# Designing a minibinder against a CMP/dCMP-type deaminase domain-containing protein

The target is a CMP/dCMP-type deaminase domain-containing protein.

Target sequence: MNLTKKQIETLKKLMINSAKKGNLANSGMVIGGGRIIATSESLVVTNHNATDHSERMLVEKVCKKYQSHYTPDLTMVTVCQPCLMCLSACSQAGYNKIAYIIPAQKYVDKIPWMSDNTKINVGKTAKTMTDPIEFVQLPQYETEFSKVFEKVMIHHLTK

Starting binder: MTPREREIEELSAALMDLMEAMDHPVPDPDTEEETEEDARISRAFQRDLERLYDIADRLEALL

The structures and effects on binding described here are computed estimates, not experimental measurements.

## 1. L52D and A56G

The first candidate carries L52D and A56G in the binder's second helix. In the starting design, our initial baseline, L52 rests against target K151 and V152, and A56 against target K151.

Due to these mutations, the predicted interaction is severely undermined, and neither is kept. No reliable bound arrangement emerges. Aspartate may be costly to bury where leucine sat, and glycine may loosen the helix.

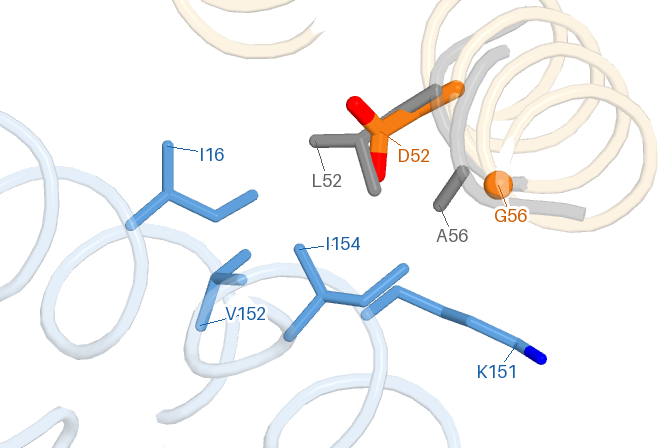
L52D and A56G are laid onto the baseline pose, with old side chains gray, new ones orange, and target I16, K151, V152 and I154 blue. Only one of the repeated predictions is pictured each time, with dashes for its possible hydrogen bonds; the text follows the consensus of the predictions, so the two can differ.

## 2. E20P and Y53N

E20P alters a first-helix residue that only grazes target K20. Y53N replaces a second-helix ring lying against target K147, V148 and K151.

In summary, the pair is a large predicted setback, and the baseline stands. The binder cannot be placed with confidence. Proline could distort its helix, while asparagine probably cannot cover the surface that tyrosine does.

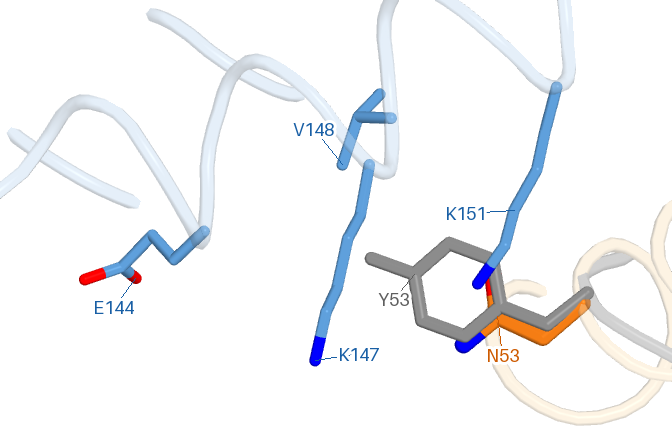
Y53N is shown with target E144, K147, V148 and K151.

## 3. L15I and E60R

L15I changes a first-helix residue that skims target K151 and I154. E60R reverses the charge of a second-helix glutamate that forms a salt bridge with target K151 and touches target I154.

With both applied, predicted binding is reduced, so they are dropped. R60 pairs with target E150 but sits near the like charge of target K151. Elsewhere, binder S12 loses its hydrogen bond to target H155, and L52 leaves target V152. The branched isoleucine may shift the helices, although its effect is not isolated.

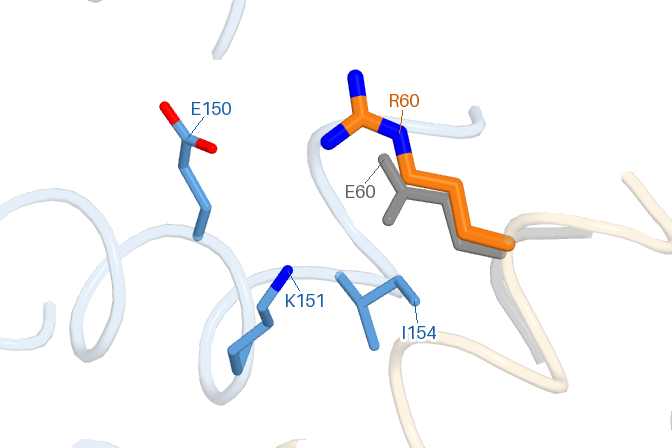
E60R is shown with target E150, K151 and I154.

## 4. F45G and L59M

Both F45G and L59M lie in the second helix. F45 nestles among target E9, K12, K13 and I16, while L59 meets target I154.

Due to this pair, the modelled interaction is greatly weakened, and the baseline remains. No dependable pose is found. Losing the entire phenyl ring seems a likelier cause than exchanging leucine for another hydrophobic residue.

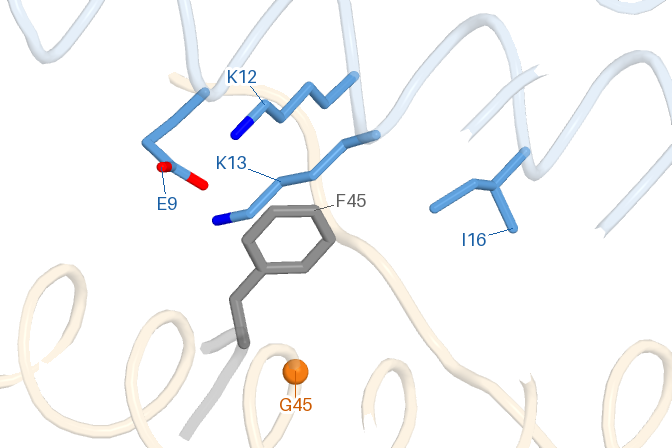
F45G is shown with target E9, K12, K13 and I16.

## 5. P25Y and D28W

P25Y and D28W put aromatic rings in the loop between the binder's helices. The P25 backbone hydrogen-bonds to target K13, and D28 scarcely reaches target K6.

The prediction amounts to a neutral change, which is not carried forward. Y25 keeps the bond and leans on target K13, while W28 lies against target K6 and E9. However, binder M19 and M22 lose their backbone bonds to target K20, so gains and losses may cancel.

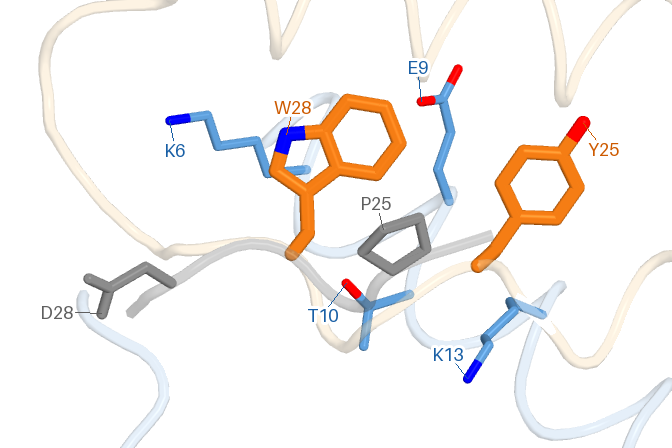
D28W and P25Y appear with target K6, E9, T10 and K13, with the old binder laid onto the new pose.

## 6. T31V and E60R

T31V removes the hydroxyl from a loop residue that bonds to target K6 through both backbone and side chain. E60R again replaces the glutamate beside target K151 and I154.

With these applied, binding is expected to be roughly maintained, and the baseline is unchanged. V31 retains the backbone bond, while R60 sits near target K151 with the salt bridge gone. Neither the hydroxyl nor that bridge appears essential, which casts suspicion on L15I in candidate 3.

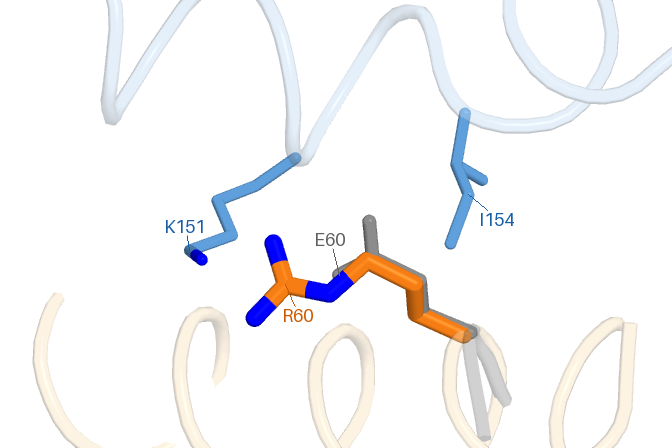
E60R is shown with target K151 and I154.

## 7. M22E and P27F

In the loop, M22E replaces a residue that contacts target I16 and bonds through its backbone to target K20. P27F replaces a proline resting on target K6.

Due to these mutations, the computed interaction is badly undermined, and both are discarded. F27 still meets target K6, but E22 finds no lasting partner. A charged group probably suits target I16 poorly, though losing proline's rigidity may also matter.

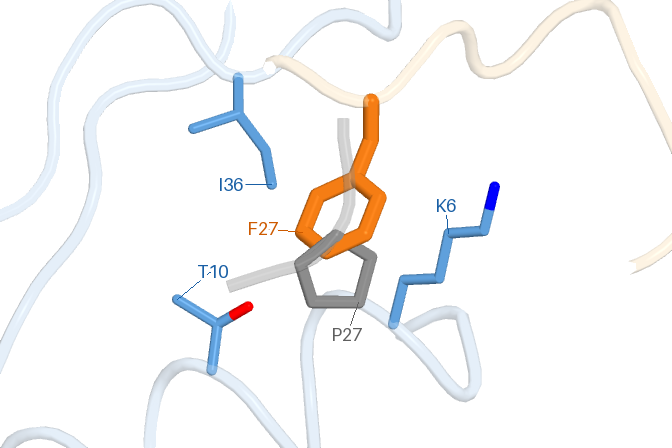
P27F appears with target K6, T10 and I36, with the old binder laid onto the new pose.

## 8. D30Y and F45M

D30Y enlarges a loop residue that brushes target R35. F45M substitutes a flexible chain for the ring among target E9, K12, K13 and I16.

Overall, this is a major predicted setback, and the baseline holds. The Y30 backbone bonds to target R35, but M45 reaches only target K12 and K13. Binder M19 and M22 also leave target I16, suggesting that the ring helps organize a hydrophobic cluster there.

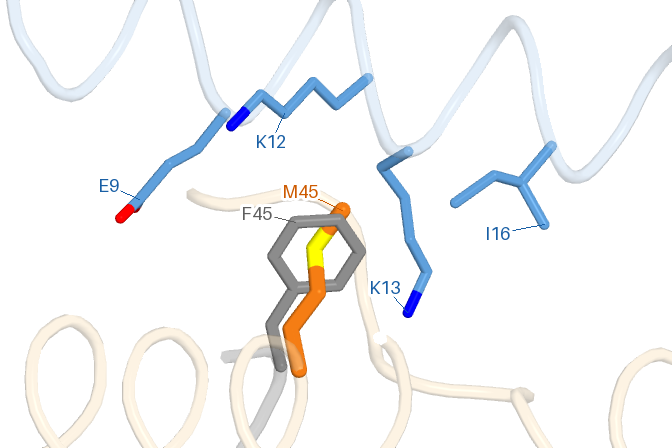
F45M is shown with target E9, K12, K13 and I16.

## 9. L52P and L63I

L52P changes the helical leucine against target K151 and V152. L63I changes the binder's last residue, which touches target I154 and T158.

With the pair applied, predicted binding falls sharply, and neither is retained. The bound position becomes uncertain. Proline lacks the backbone hydrogen that a helix needs, making it the more plausible cause.

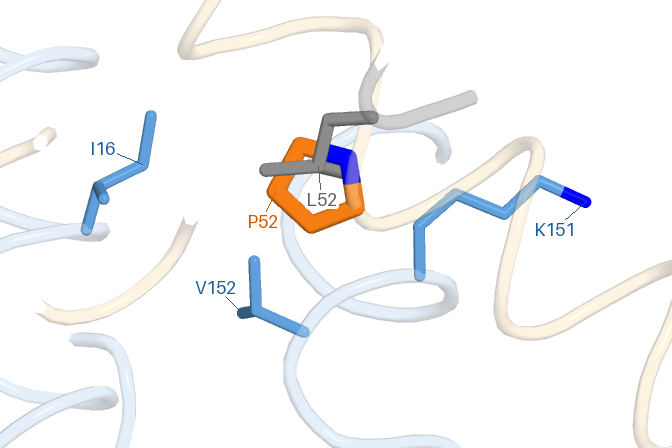
L52P is laid onto the baseline pose beside target I16, K151 and V152.

## 10. V26L and Q46N

V26L lengthens a loop side chain that touches target L14. Q46N shortens a second-helix side chain that hydrogen-bonds to target E9.

Due to these mutations, the predicted interaction is reinforced, and this candidate becomes the baseline. L26 spans target T10, K13 and L14, while N46 preserves the bond to target E9. Binder E33 and D38 also gain polar contacts with target K6. Leucine's longer reach may fill the site better, but the credit belongs to the pair.

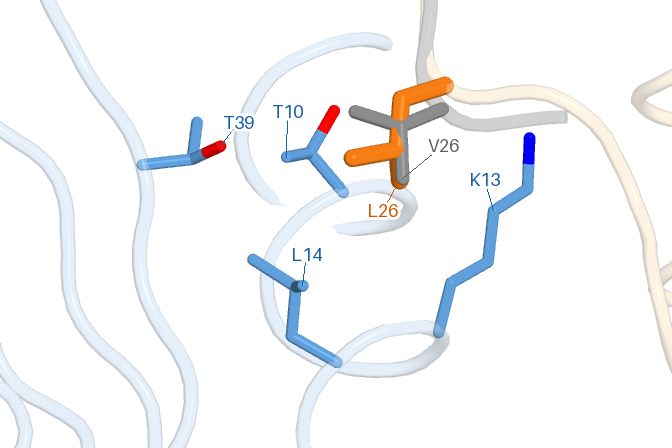
V26L is shown with target T10, K13, L14 and T39.

## 11. P25M and N46F

P25M replaces the loop proline whose backbone bonds to target K13. N46F replaces the amide bonded to target E9.

In sum, the pair is a severe computed setback and is set aside. Neither new residue holds a stable contact, and binder M19 and M22 lose their bonds to target K20. Since position 25 accepts tyrosine in candidate 5, the loss of a polar partner for target E9 may matter more.

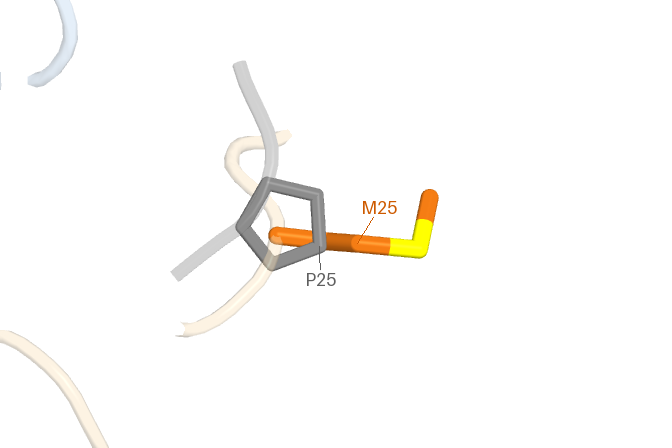
P25M is shown with no target residue near enough to draw.

## 12. M19Q and M22A

M19Q and M22A remove the methionines around the end of the first helix. Both contact target I16 and make backbone bonds to target K20, and M19 also reaches target V152.

With these applied, binding is expected to be much reduced, so the methionines stay. Q19 merely rests against target K20, and A22 grazes target K13. A polar side chain and a very short one probably leave the hydrophobic patch uncovered.

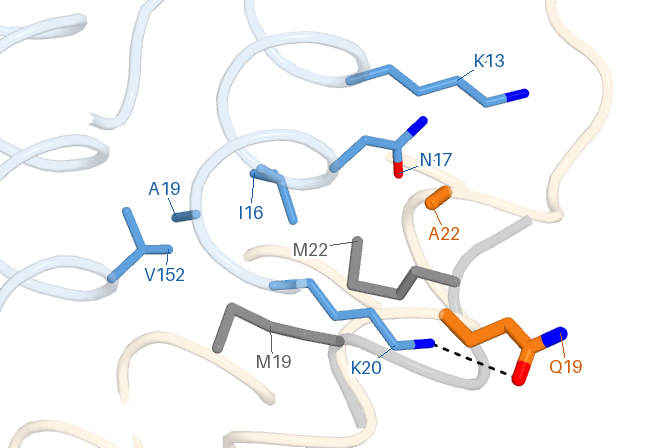
M19Q and M22A are shown with target K13, I16, K20 and V152 among their neighbours.

## 13. E33F and A56H

E33F alters a loop residue whose backbone bonds to target K6. A56H enlarges the small helical residue against target K151.

Due to this pair, the modelled interaction is strongly undermined, and the baseline stays. F33 keeps its backbone bond, and H56 gains a hydrogen bond to target K151. Yet binder S12 loses its bond to target H155, and E60 its bridge to target K151. Histidine may be too bulky for close helix packing.

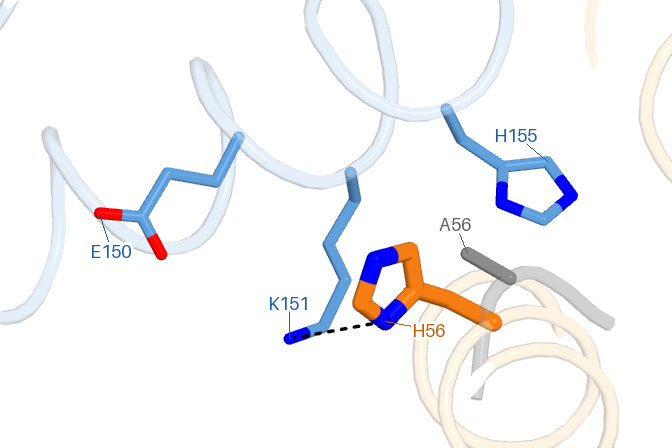
A56H is shown with target E150, K151 and H155.

## 14. P29F and E32D

P29F replaces a loop proline touching target I36. E32D shortens a loop glutamate that, in this baseline, only skirts target K6, G34 and R35.

The summary here is a predicted improvement, and both mutations join the baseline. F29 covers target T10, I36 and T39, and D32 forms a salt bridge with target R35. Target K6 exchanges binder E33 and D38 for the D28 backbone, while L26 leaves target L14. Broader packing and a better-placed charge may both contribute.

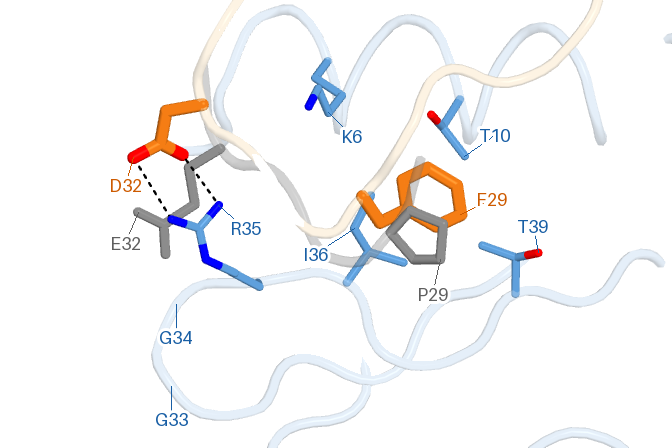
P29F and E32D are shown with target residues including T10, R35, I36 and T39.

## 15. E20K and F29I

E20K reverses the charge of the binder residue that brushes target K20. F29I removes the ring covering target T10, I36 and T39.

With both applied, computed binding is reduced, and neither is adopted. I29 reaches only target I36, while the new lysine remains at the fringe of target K20. Narrower packing is a likely cause, though repulsion between the lysines cannot be excluded.

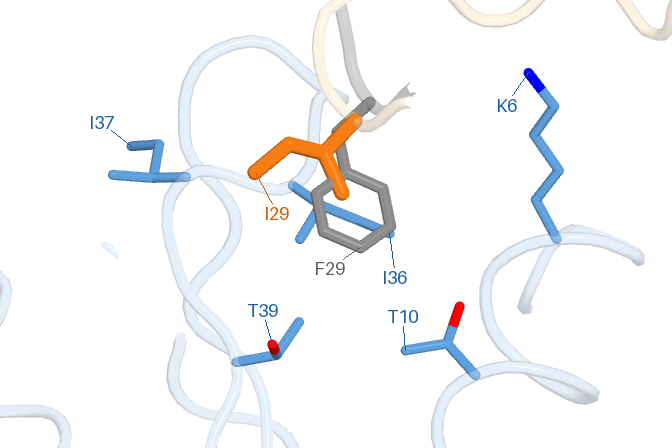
F29I is shown with target K6, T10, I36, I37 and T39.

## 16. I41F and L59R

In the second helix, I41F enlarges a residue that hardly reaches target K13. L59R puts a charge in place of the leucine against target I154.

Due to these mutations, the predicted interaction is greatly weakened, and the baseline stands. F41 presses against target K13, and R59 still meets target I154. However, binder H24 and P25 lose target K13, and S12 loses its bond to target H155. The larger side chains may displace established partners.

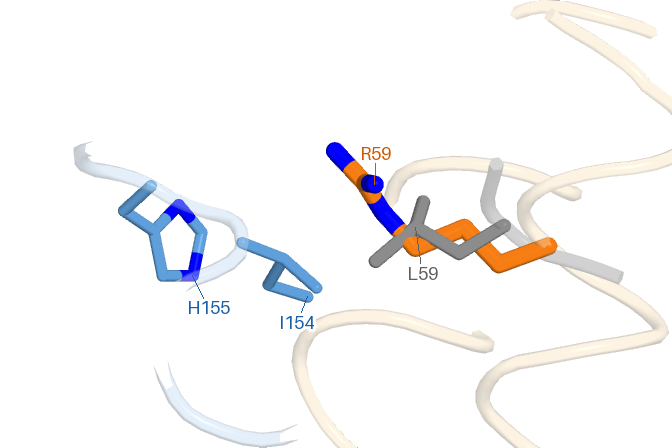
L59R is shown with target I154 and H155.

## 17. D32E and F45E

D32E lengthens the loop aspartate paired with target R35. F45E replaces the ring against target K12, K13 and I16 with an acid.

Taken together, they are a large predicted setback and are rejected. E32 loses the salt bridge. E45 gains one with target K13, but it approaches negatively charged target E9 and no longer covers target I16. Despite the nearby lysines, this site appears to favor a nonpolar ring.

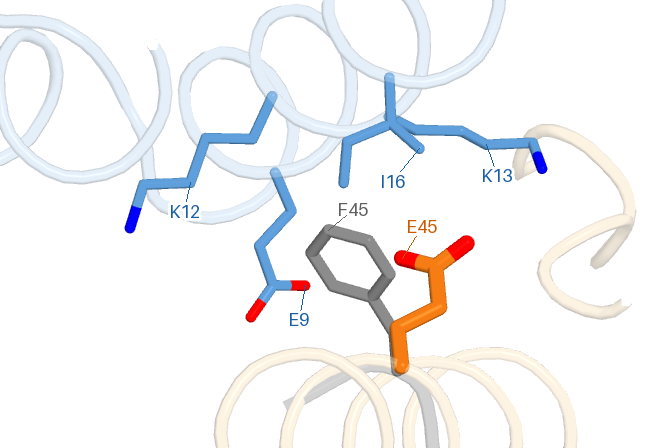
F45E is shown with target E9, K12, K13 and I16.

## 18. D30N and T31I

D30N and T31I change adjacent loop residues. D30 lightly touches target R35, and the T31 backbone bonds to target K6.

With the pair applied, predicted binding is about the same, so the baseline is kept. N30 gains a backbone bond to target R35, and I31 preserves the one to target K6. Contacts made through the backbone may explain this tolerance.

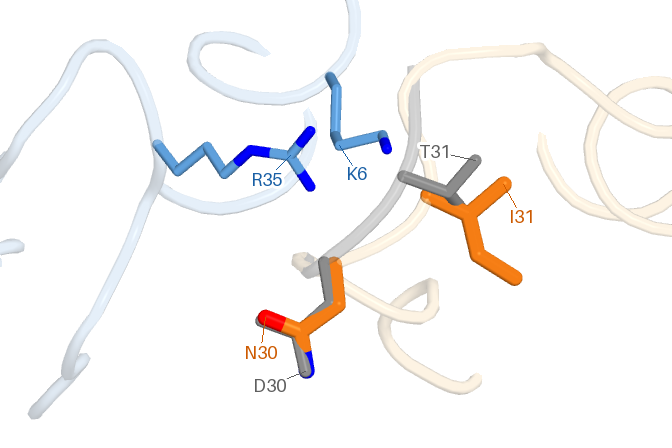
T31I and D30N are shown with target K6 and R35.

## 19. H24Y and F29Q

H24Y exchanges the loop ring lying on target K13. F29Q puts a polar chain in place of the ring over target T10, I36 and T39.

Due to these mutations, the computed interaction is undermined, and neither is kept. Y24 still meets target K13, but Q29 touches only target I36. Proline and isoleucine show the same limited reach, suggesting that phenylalanine's breadth is useful here.

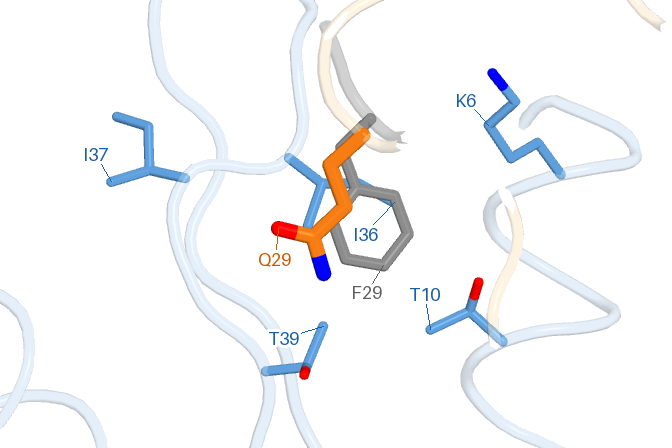
F29Q is shown with target K6, T10, I36, I37 and T39.

## The final design and what the target favors

The best design is candidate 14, which carries V26L, P29F, E32D and Q46N. It is predicted to bind far better than the starting design, and its interface is modelled with confidence.

Final binder: MTPREREIEELSAALMDLMEAMDHPLPDFDTDEETEEDARISRAFNRDLERLYDIADRLEALL

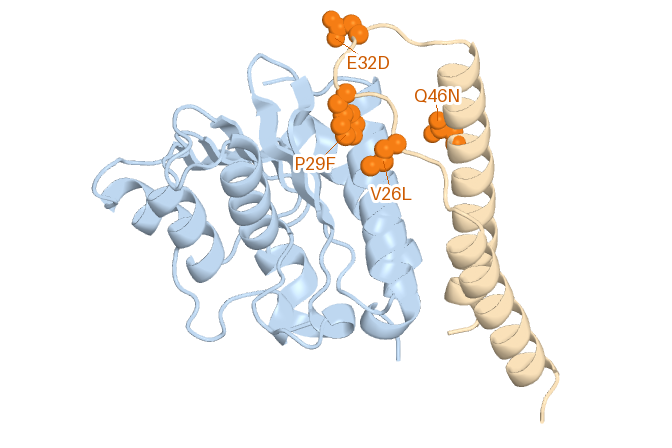
The final complex shows the target in pale blue and the binder in pale orange, with side chains that differ from the start as orange spheres.

Because the mutations come in pairs, individual preferences remain inferences. The predictions favor a hydrophobic cluster around target I16, supplied by binder M19, M22 and an aromatic F45. Along target K147 to I154, they favor leucines at binder positions 52 and 59, tyrosine at 53 and a small alanine at 56.

In the binder's loop, the preferred residues are leucine at 26 against target T10 and K13, phenylalanine at 29 across target T10, I36 and T39, and aspartate at 32 beside target R35. The favored designs also keep hydrogen bonds from binder S42 and N46 to target E9, and from S12 to target H155. Binder positions 31 and 60 appear more permissive.

The predictions argue against proline or glycine within the helices, charged or polar replacements at the hydrophobic contacts, and extra bulk at binder positions 41, 46 and 56. A new hydrogen bond or salt bridge is not expected to help when it comes at the cost of the packing and bonds around it.